# A minibinder against a Prevotellaceae peptidase M15A domain

The surface this binder covers combines a helical face, a neighbouring strand and the loops around them. It belongs to a peptidase M15A C-terminal domain-containing protein from Prevotellaceae. All structures and binding outcomes here are computer predictions, not measurements.

Target sequence: MEQILQLNSETHLSSHFVLGEFTRSKYPEVYNIPSHQAIAHLKNLCRWLEVLRERAAQPIVINSGYRSPQLNKRVGGAPTSNHLTGCAADIRTSGMEQAITYAAILLAYARESQQEFDELLIEKNRYGAVWLHFAVRPSTPSASPGNASPSTPSPSSKNRHKVAFIQA

Starting binder, 78 residues: MDRLTPRQARFLVDAFPDFDVEVEPAFSDDRLVLVIIISDADGRNALRIRIDIDADDDGRAEFEAVRAEIMRRLEERR

A model of the two together, with the target as the first chain:
């Protein structure tokens, strides 16, 4: 617990991102301090966000990052939200074209680096707001530290995401 | 108001030159959702774009128009 006892909102998670950007909320009375494991996930998330920042050539603004169980309930988040584990960030965008540009950077980086993320989602609501949700995969405990378990390829995702088509 | 413009559809296809692009409908609470899926050829990673549209004749026409524009741009890319 040595380093966690001295963490604050200015603690660097990476070169350009600090802890407070991921823990701030409009409910200051709600405890929102991540565990060691959640901080490790936030640092991994920040590795992706650093690539995004560099290639987009502009600051990346985080609307929502880590959510404690109490905060997640307060905001109506899903019980299985990747925000609960420090794996997700909701990224502010100026609109669909910026959201697409950010997503293209993240998809290209995933391919170049042969990495898998968990979620990449652009949503546009009926009021015209557009945001980007990005989530990394959580760390899986290993029986042998330092040995990477090879990830077997996932089953074809084309079948996992099928939705109904509308017919006129 | 809720639709993807033709300029945005072209921008979308051009932003992902080496990825598969699919357009599918979905339903959520009597709203039609336009779902655009951009995926790697081996299916390891995907982007999902979800746009709420009205579940009526205008929304259905919007869905088909967006799908047609995306497919047209994909044909031009080949």
């Amino acid at each position: 617990m040595e380093q966690i006892l001295q963490l604050n909102s200015e603690t660097h998670l990476s070169s350009h991102f600090v802890l407070g950007e991921f823990t701030r909320s409009k409910y200051p009375e709600v405890y929102n301090i991540p565990s060691h494991q959640a901080i490790a996930h936030l640092k991994n998330l920040c590795r992706w966000l650093e690539v995004l920042r560099e290639r987009a050539a502009q600051p990346i603004v985080i609307n929502s990052g880590y959510r404690s169980p109490q905060l997640n309930k307060r905001v109506g988040g899903a019980p299985t939200s990747n925000h609960l584990t420090g794996c997700a960030a909701d990224i502010r965008t100026s609109g669909m074209e910026q959201a697409i540009t950010y997503a293209a950077i993240l998809l290209a980086y995933a391919r170049e680096s042969q990495q898998e993320f968990d979620e990449l989602l652009i949503e546009k609501n009926r009021y015209g707001a557009v945001w980007l949700h990005f989530a990394v995969r959580p760390s899986t405990p290993s029986a042998s530290p330092g040995n990477a378990s090879p990830s077997t390829p996932s089953p074809s995702s084309k079948n996992r995401h099928k939705v109904a088509f509308i017919q006129a | 108001m809720d639709r993807l413009t033709p300029r945005q559809a072209r921008f979308l296809v051009d932003a992902f030159p080496d990825f598969d692009v699919e357009v599918e409908p979905a339903f959520s609470d009597d709203r039609l959702v336009l779902v655009i899926i951009i995926s790697d050829a081996d299916g390891r990673n995907a982007l999902r774009i979800r746009i709420d549209i009205d579940a009526d004749d205008d929304g259905r026409a919007e869905f088909e128009a967006v799908r047609a524009e995306i497919m047209r741009r994909l044909e031009e890319r080949r």

The binder's first helix and the following loop lie across target M96, I100, A104 and L107. Its third strand pairs with the target strand from L120 to K124.

## 1. Q8->E and R48->H

Binder Q8, in the first helix, rests against target M96. R48, in the third strand, makes backbone hydrogen bonds with target L120 and I122, and also touches and hydrogen-bonds to H161.

Predicted binding is stronger, and both mutations are carried forward. E8 still meets M96, while H48 keeps the strand pairing but gives up H161. The binder's more negative charge may suit a site bearing lysines and arginines, though neither mutation can be credited alone.

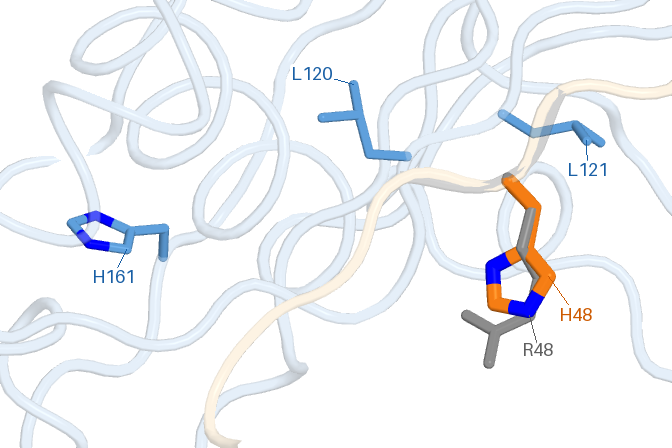
R48->H near target L120, L121 and H161, with the old side chain gray, the new one orange and target residues blue. Only one of the repeated predictions is pictured each time, with dashes for its possible hydrogen bonds; the discussion ignores those that don't recur across predictions.

## 2. R3->A

R3, in the binder's opening loop, hydrogen-bonds through its backbone to target K124.

Predicted affinity rises, making this the best design so far. A3 keeps the same bond, so the contacts do not explain the gain. Removing a positive charge near the lysine plausibly helps.

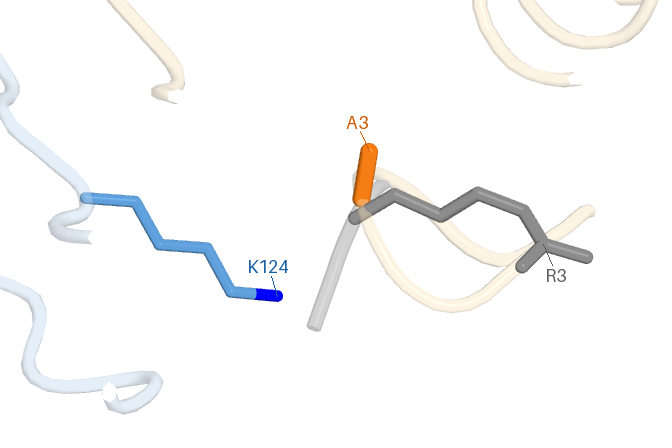
R3->A beside target K124, with the old binder laid onto the new pose.

## 3. I51->V and D52->E

In the binder's third strand, I51 touches target M96 and K124. D52 pairs with the backbone of K124 and lies against N125 and R126.

Predicted binding is about the same, and neither mutation is kept. The shorter valine loses M96, while E52 retains the pairing and hydrogen-bonds to the R126 backbone. These changes may be minor, or may cancel.

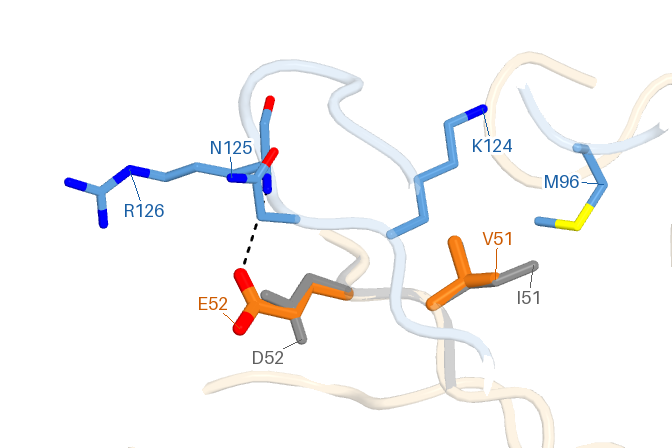
I51->V and D52->E with target M96, K124, N125 and R126, the old binder overlaid on the new pose.

## 4. D54->E

Binder D54 sits in a loop, without steady target contact.

Predicted affinity holds level, so D54 stays. Glutamate preserves the charge and likewise finds no partner.

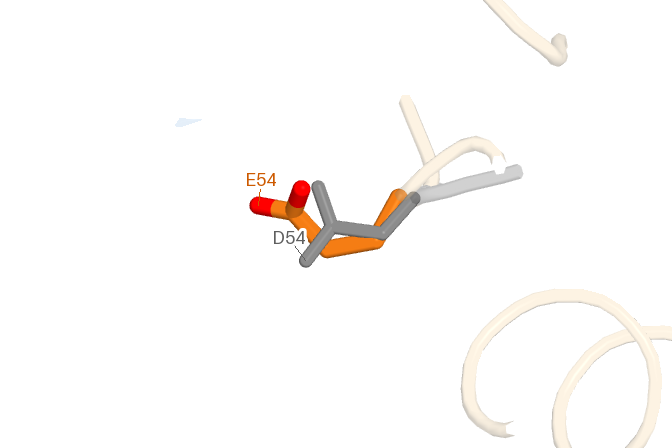
D54->E, with no target residue near enough to draw.

## 5. R44->E

R44, in a binder loop, lies against target E116.

The design is predicted to bind about as well, and is set aside. E44 still touches E116 and forms backbone hydrogen bonds with target N159, while nearby binder residues reach K158. These additions may offset a less favorable charge.

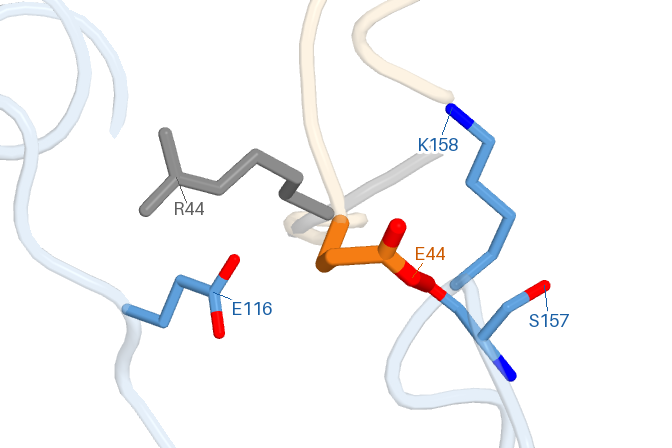
R44->E near target E116, S157 and K158, with the old binder laid onto the new pose.

## 6. L12->Y and R50->E

Binder L12, in the first helix, sits against target I100. R50, in the third strand, touches target L121 and pairs with the backbone of I122 and K124.

Predicted binding is far weaker, and both mutations are dropped. Y12 contacts target M96 as well as I100. E50 keeps the pairing and hydrogen-bonds to target H161, but comes close to the like-charged E123. The pose shifts, forming new salt bridges but breaking the one from binder R7 to target E97 and parting binder L4 from M96 and F16 from A103. Crowding by tyrosine, charge repulsion or both could be responsible.

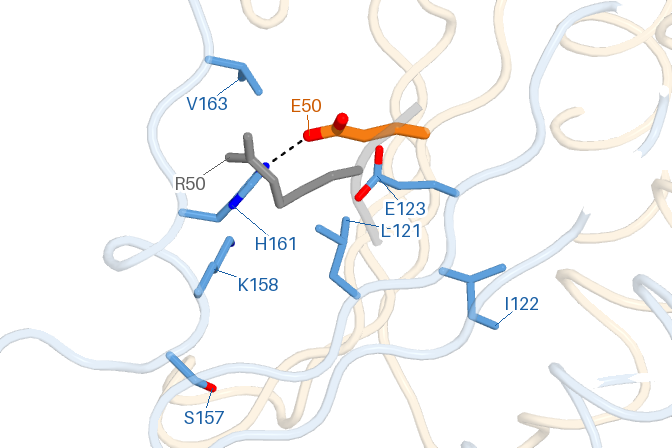
R50->E among target residues including L121, I122, E123 and H161.

## 7. D52->E

This mutation now comes alone, at the binder aspartate that pairs with target K124 and touches N125 and R126.

Predicted affinity is essentially unchanged, and D52 remains. The hydrogen bond to the R126 backbone reappears without evident benefit. The strand pairing, which either acid supplies, probably matters more.

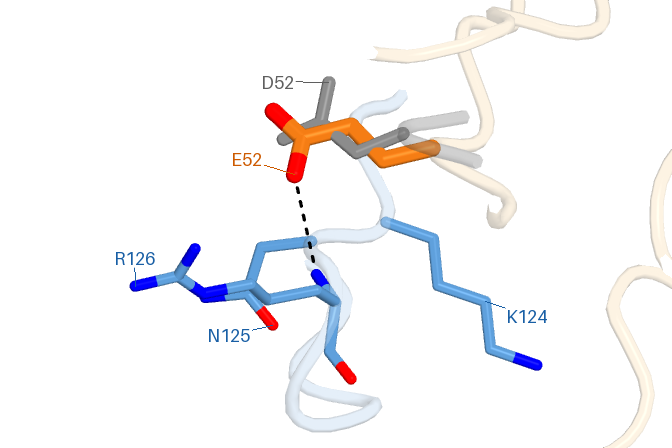
D52->E beside target K124, N125 and R126.

## 8. F19->Y and R50->Q

Binder F19, in the loop after the first helix, lies against target L107 and R111. R50 touches target L121 from within the paired strand.

The design is predicted to bind no better or worse, and is not retained. Y19 preserves the ring's contacts, and Q50 loses L121 but keeps its backbone bonds. Position 50 therefore seems not to require a positive charge.

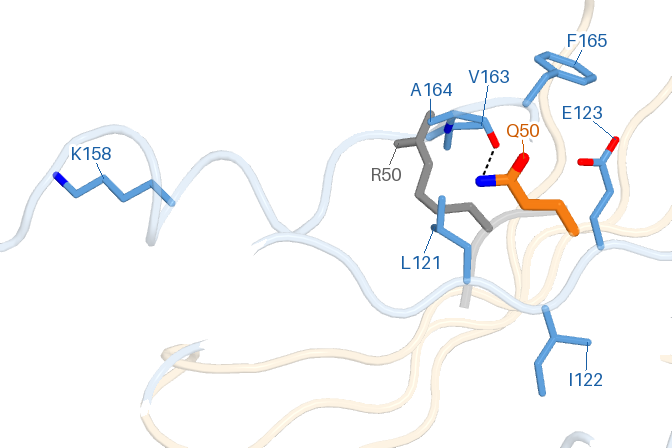
R50->Q with target residues including L121, I122, E123 and F165.

## 9. R31->M

R31, in the binder's second strand, sits near the like-charged target R126.

Predicted binding stays much the same, so R31 is kept. Methionine removes the charge pairing and settles against R126. The repulsion was perhaps mild, since exposed arginines can bend apart.

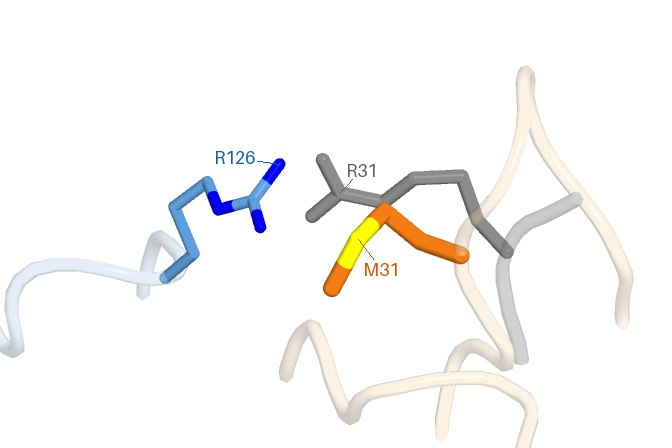
R31->M next to target R126.

## 10. I51->V

Binder I51, which touches target M96 and K124, is now shortened on its own.

Predicted affinity shows no clear change, and isoleucine stays. V51 again reaches only K124. Binder L4 and I49 also cover M96, which may make this contact dispensable.

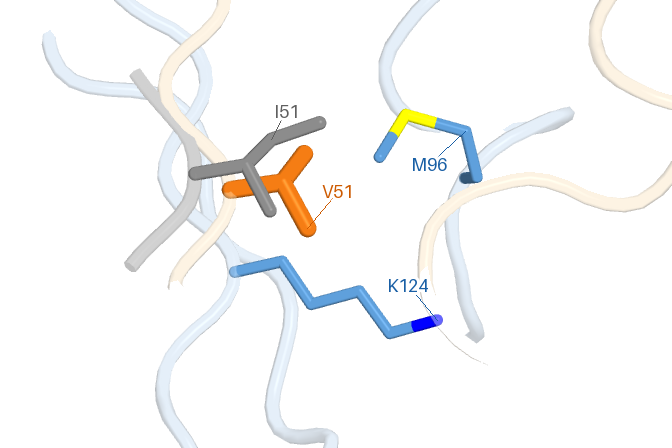
I51->V with target M96 and K124.

## 11. L12->E

The binder's helical leucine against target I100 becomes an acid.

Predicted affinity falls steeply, and the mutation is discarded. E12 still touches I100, but a carboxylate against a hydrocarbon side chain probably sheds water without gaining a polar partner. Together with design 6, this suggests a preference for a compact nonpolar residue, although tyrosine is never tried alone.

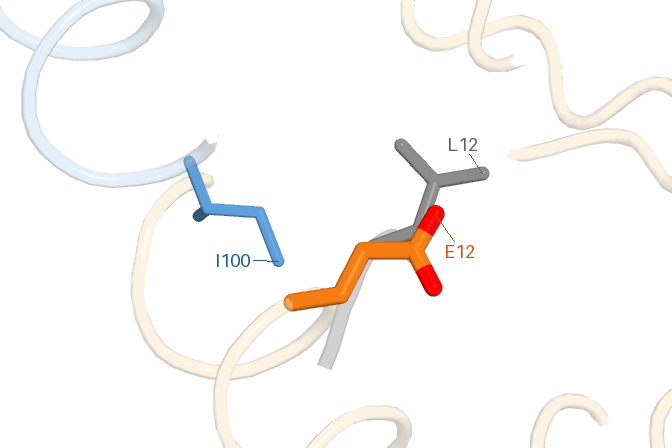
L12->E against target I100.

## 12. F11->W and F16->K

Binder F11, in the first helix, touches target E97 and I100. F16, in the next loop, spans target I100, A103, A104 and L107.

This design is predicted to bind far worse, and both phenylalanines stay. Neither replacement holds a steady target contact. The pose moves, separating binder F19 from target R111 and binder L47 from target L121. Lysine is a poor chemical match for the nonpolar patch, and tryptophan may be too bulky, but their effects cannot be separated.

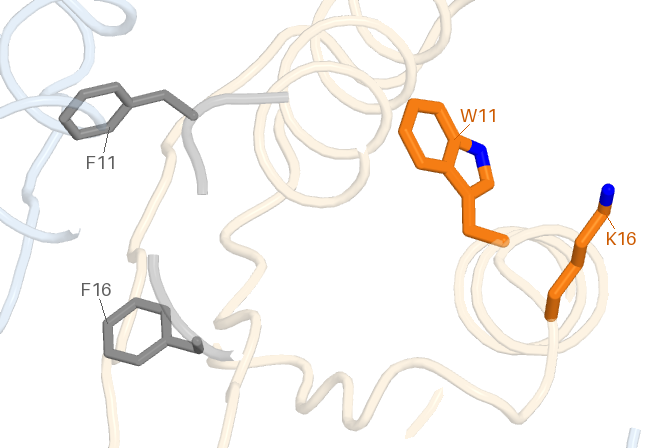
F11->W and F16->K, with the old binder laid onto the new pose.

## 13. D40->S

D40, in a binder loop, forms a salt bridge with target R111.

Predicted binding is comparable, and the mutation is not adopted. S40 has no steady contact, and binder L47 loses target L121 while binder N45 gains E116. The bridge may be worth little because water competes for exposed charges.

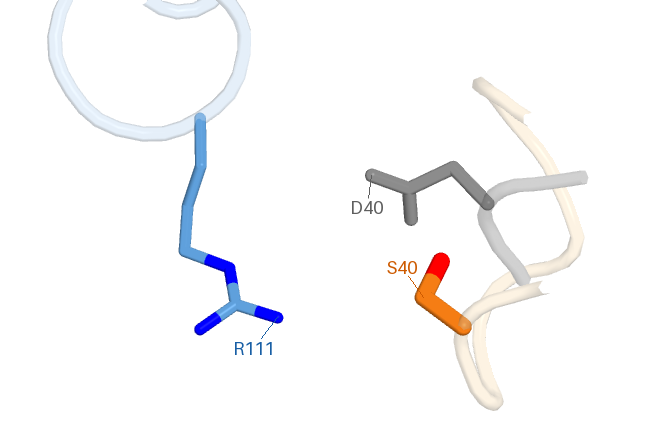
D40->S near target R111.

## 14. D52->E and R67->A

Binder D52 pairs with target K124, beside N125 and R126. R67, in the second helix, has no steady target contact.

Predicted affinity remains about level, and neither mutation is carried forward. E52 again bonds to the R126 backbone, and A67 meets target F165. In a shifted pose, binder D20 and V21 reach target R160 and H161 respectively, while binder I49 leaves M96. Gains and losses may balance.

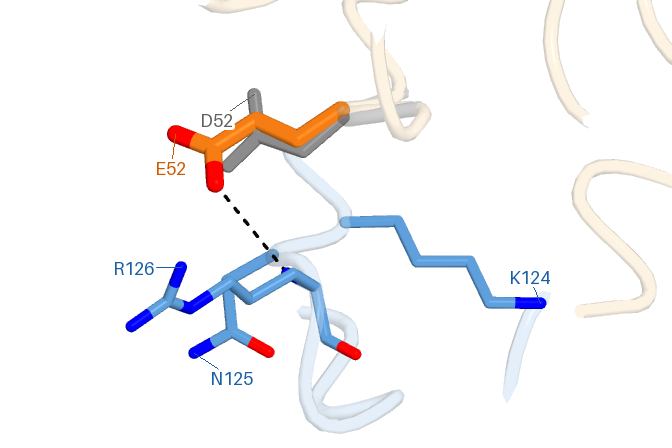
D52->E with target K124, N125 and R126, the old binder overlaid on the new pose.

## 15. D2->P and I53->L

D2, in the binder's opening loop, hydrogen-bonds through its backbone to target K124. I53, in the third strand, has no lasting target partner.

The pair leaves predicted binding much as it was, and is set aside. Proline preserves the backbone bond and L53 stays out of contact, so neither original side chain appears essential.

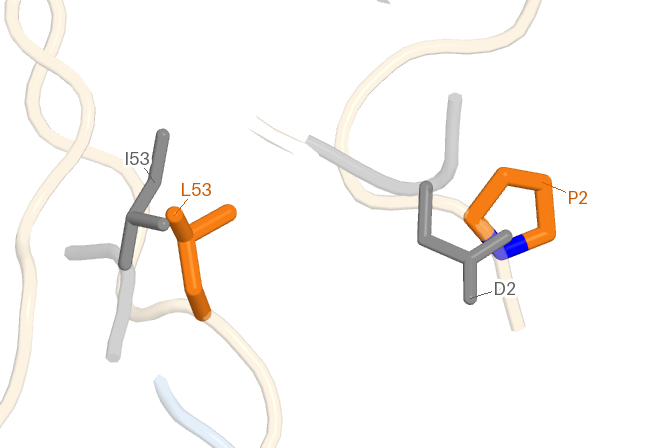
D2->P and I53->L, with no target residue near enough to draw.

## 16. F27->L

F27, in the binder's first strand, rests on target F165.

The design is predicted to bind similarly, and F27 is retained. Leucine loses the contact, suggesting that this meeting of aromatic rings contributes little.

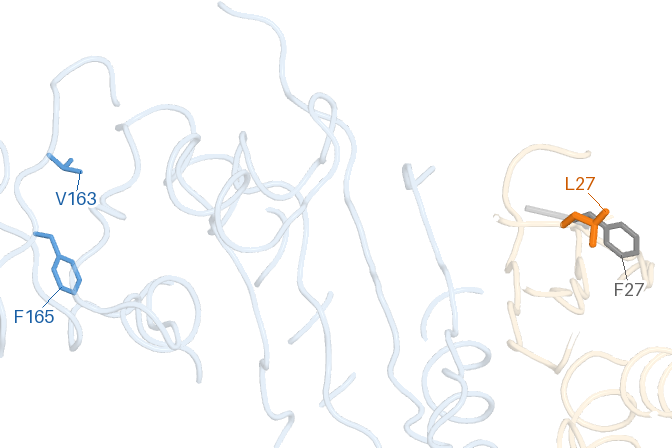
F27->L near target V163 and F165.

## 17. D52->E and I53->L

Both mutations fall in the binder's third strand, where D52 pairs with target K124 and I53 makes no steady contact.

Predicted affinity is again about equal, and neither is kept. E52 maintains the pairing and bonds to the target R126 backbone, while L53 finds no partner, consistent with the earlier tolerance at both positions.

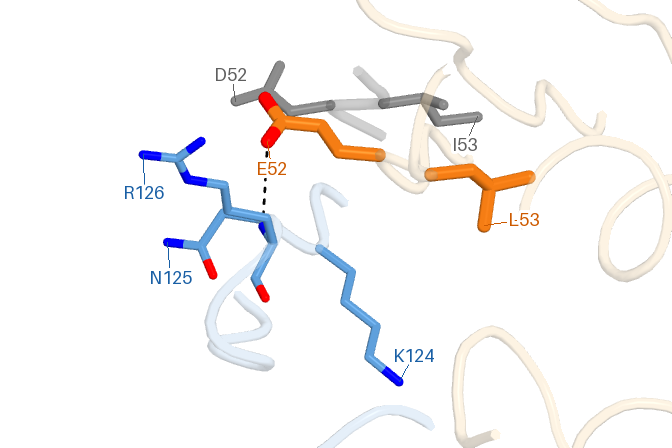
D52->E and I53->L near target K124, N125 and R126.

## What this target asks of a binder

The best design overall is design 2, which carries R3->A, Q8->E and R48->H. It is predicted to bind better than the starting binder, with a confidently modelled interface.

Final sequence: MDALTPREARFLVDAFPDFDVEVEPAFSDDRLVLVIIISDADGRNALHIRIDIDADDDGRAEFEAVRAEIMRRLEERR

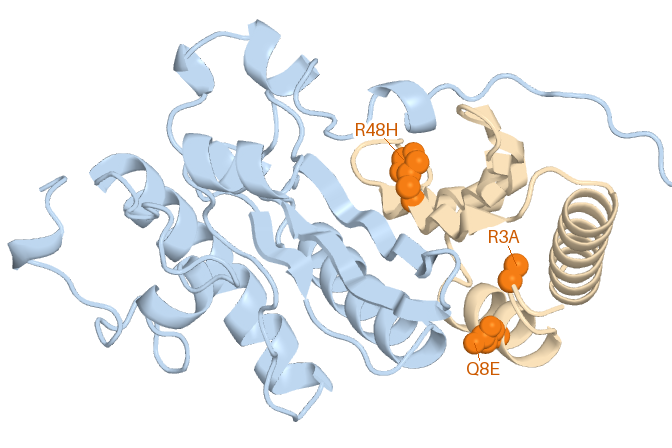
The final complex, with the target pale blue, the binder pale orange and side chains that differ from the start as orange spheres.

The predictions favor nonpolar cover for target I100, A103, A104 and L107: leucine at binder position 12, phenylalanines at 11 and 16 (tested only together), and an aromatic ring at 19. Binder positions 48, 50 and 52 pair with the target strand through their backbones and accept some side-chain variation. Between them, nonpolar L47 and I49 meet target I122, though neither is mutated.

The predictions also favor alanine over arginine at binder position 3, near target K124, and E8 together with H48. Added or lost contacts around target R111, R126 and F165 change predicted binding little. The clearest thing to avoid is an acid against target I100. Lysine at binder position 16, larger rings at 11 or 12, and an acid at 50 near target E123 are also suspect, although each appears only in a paired mutation.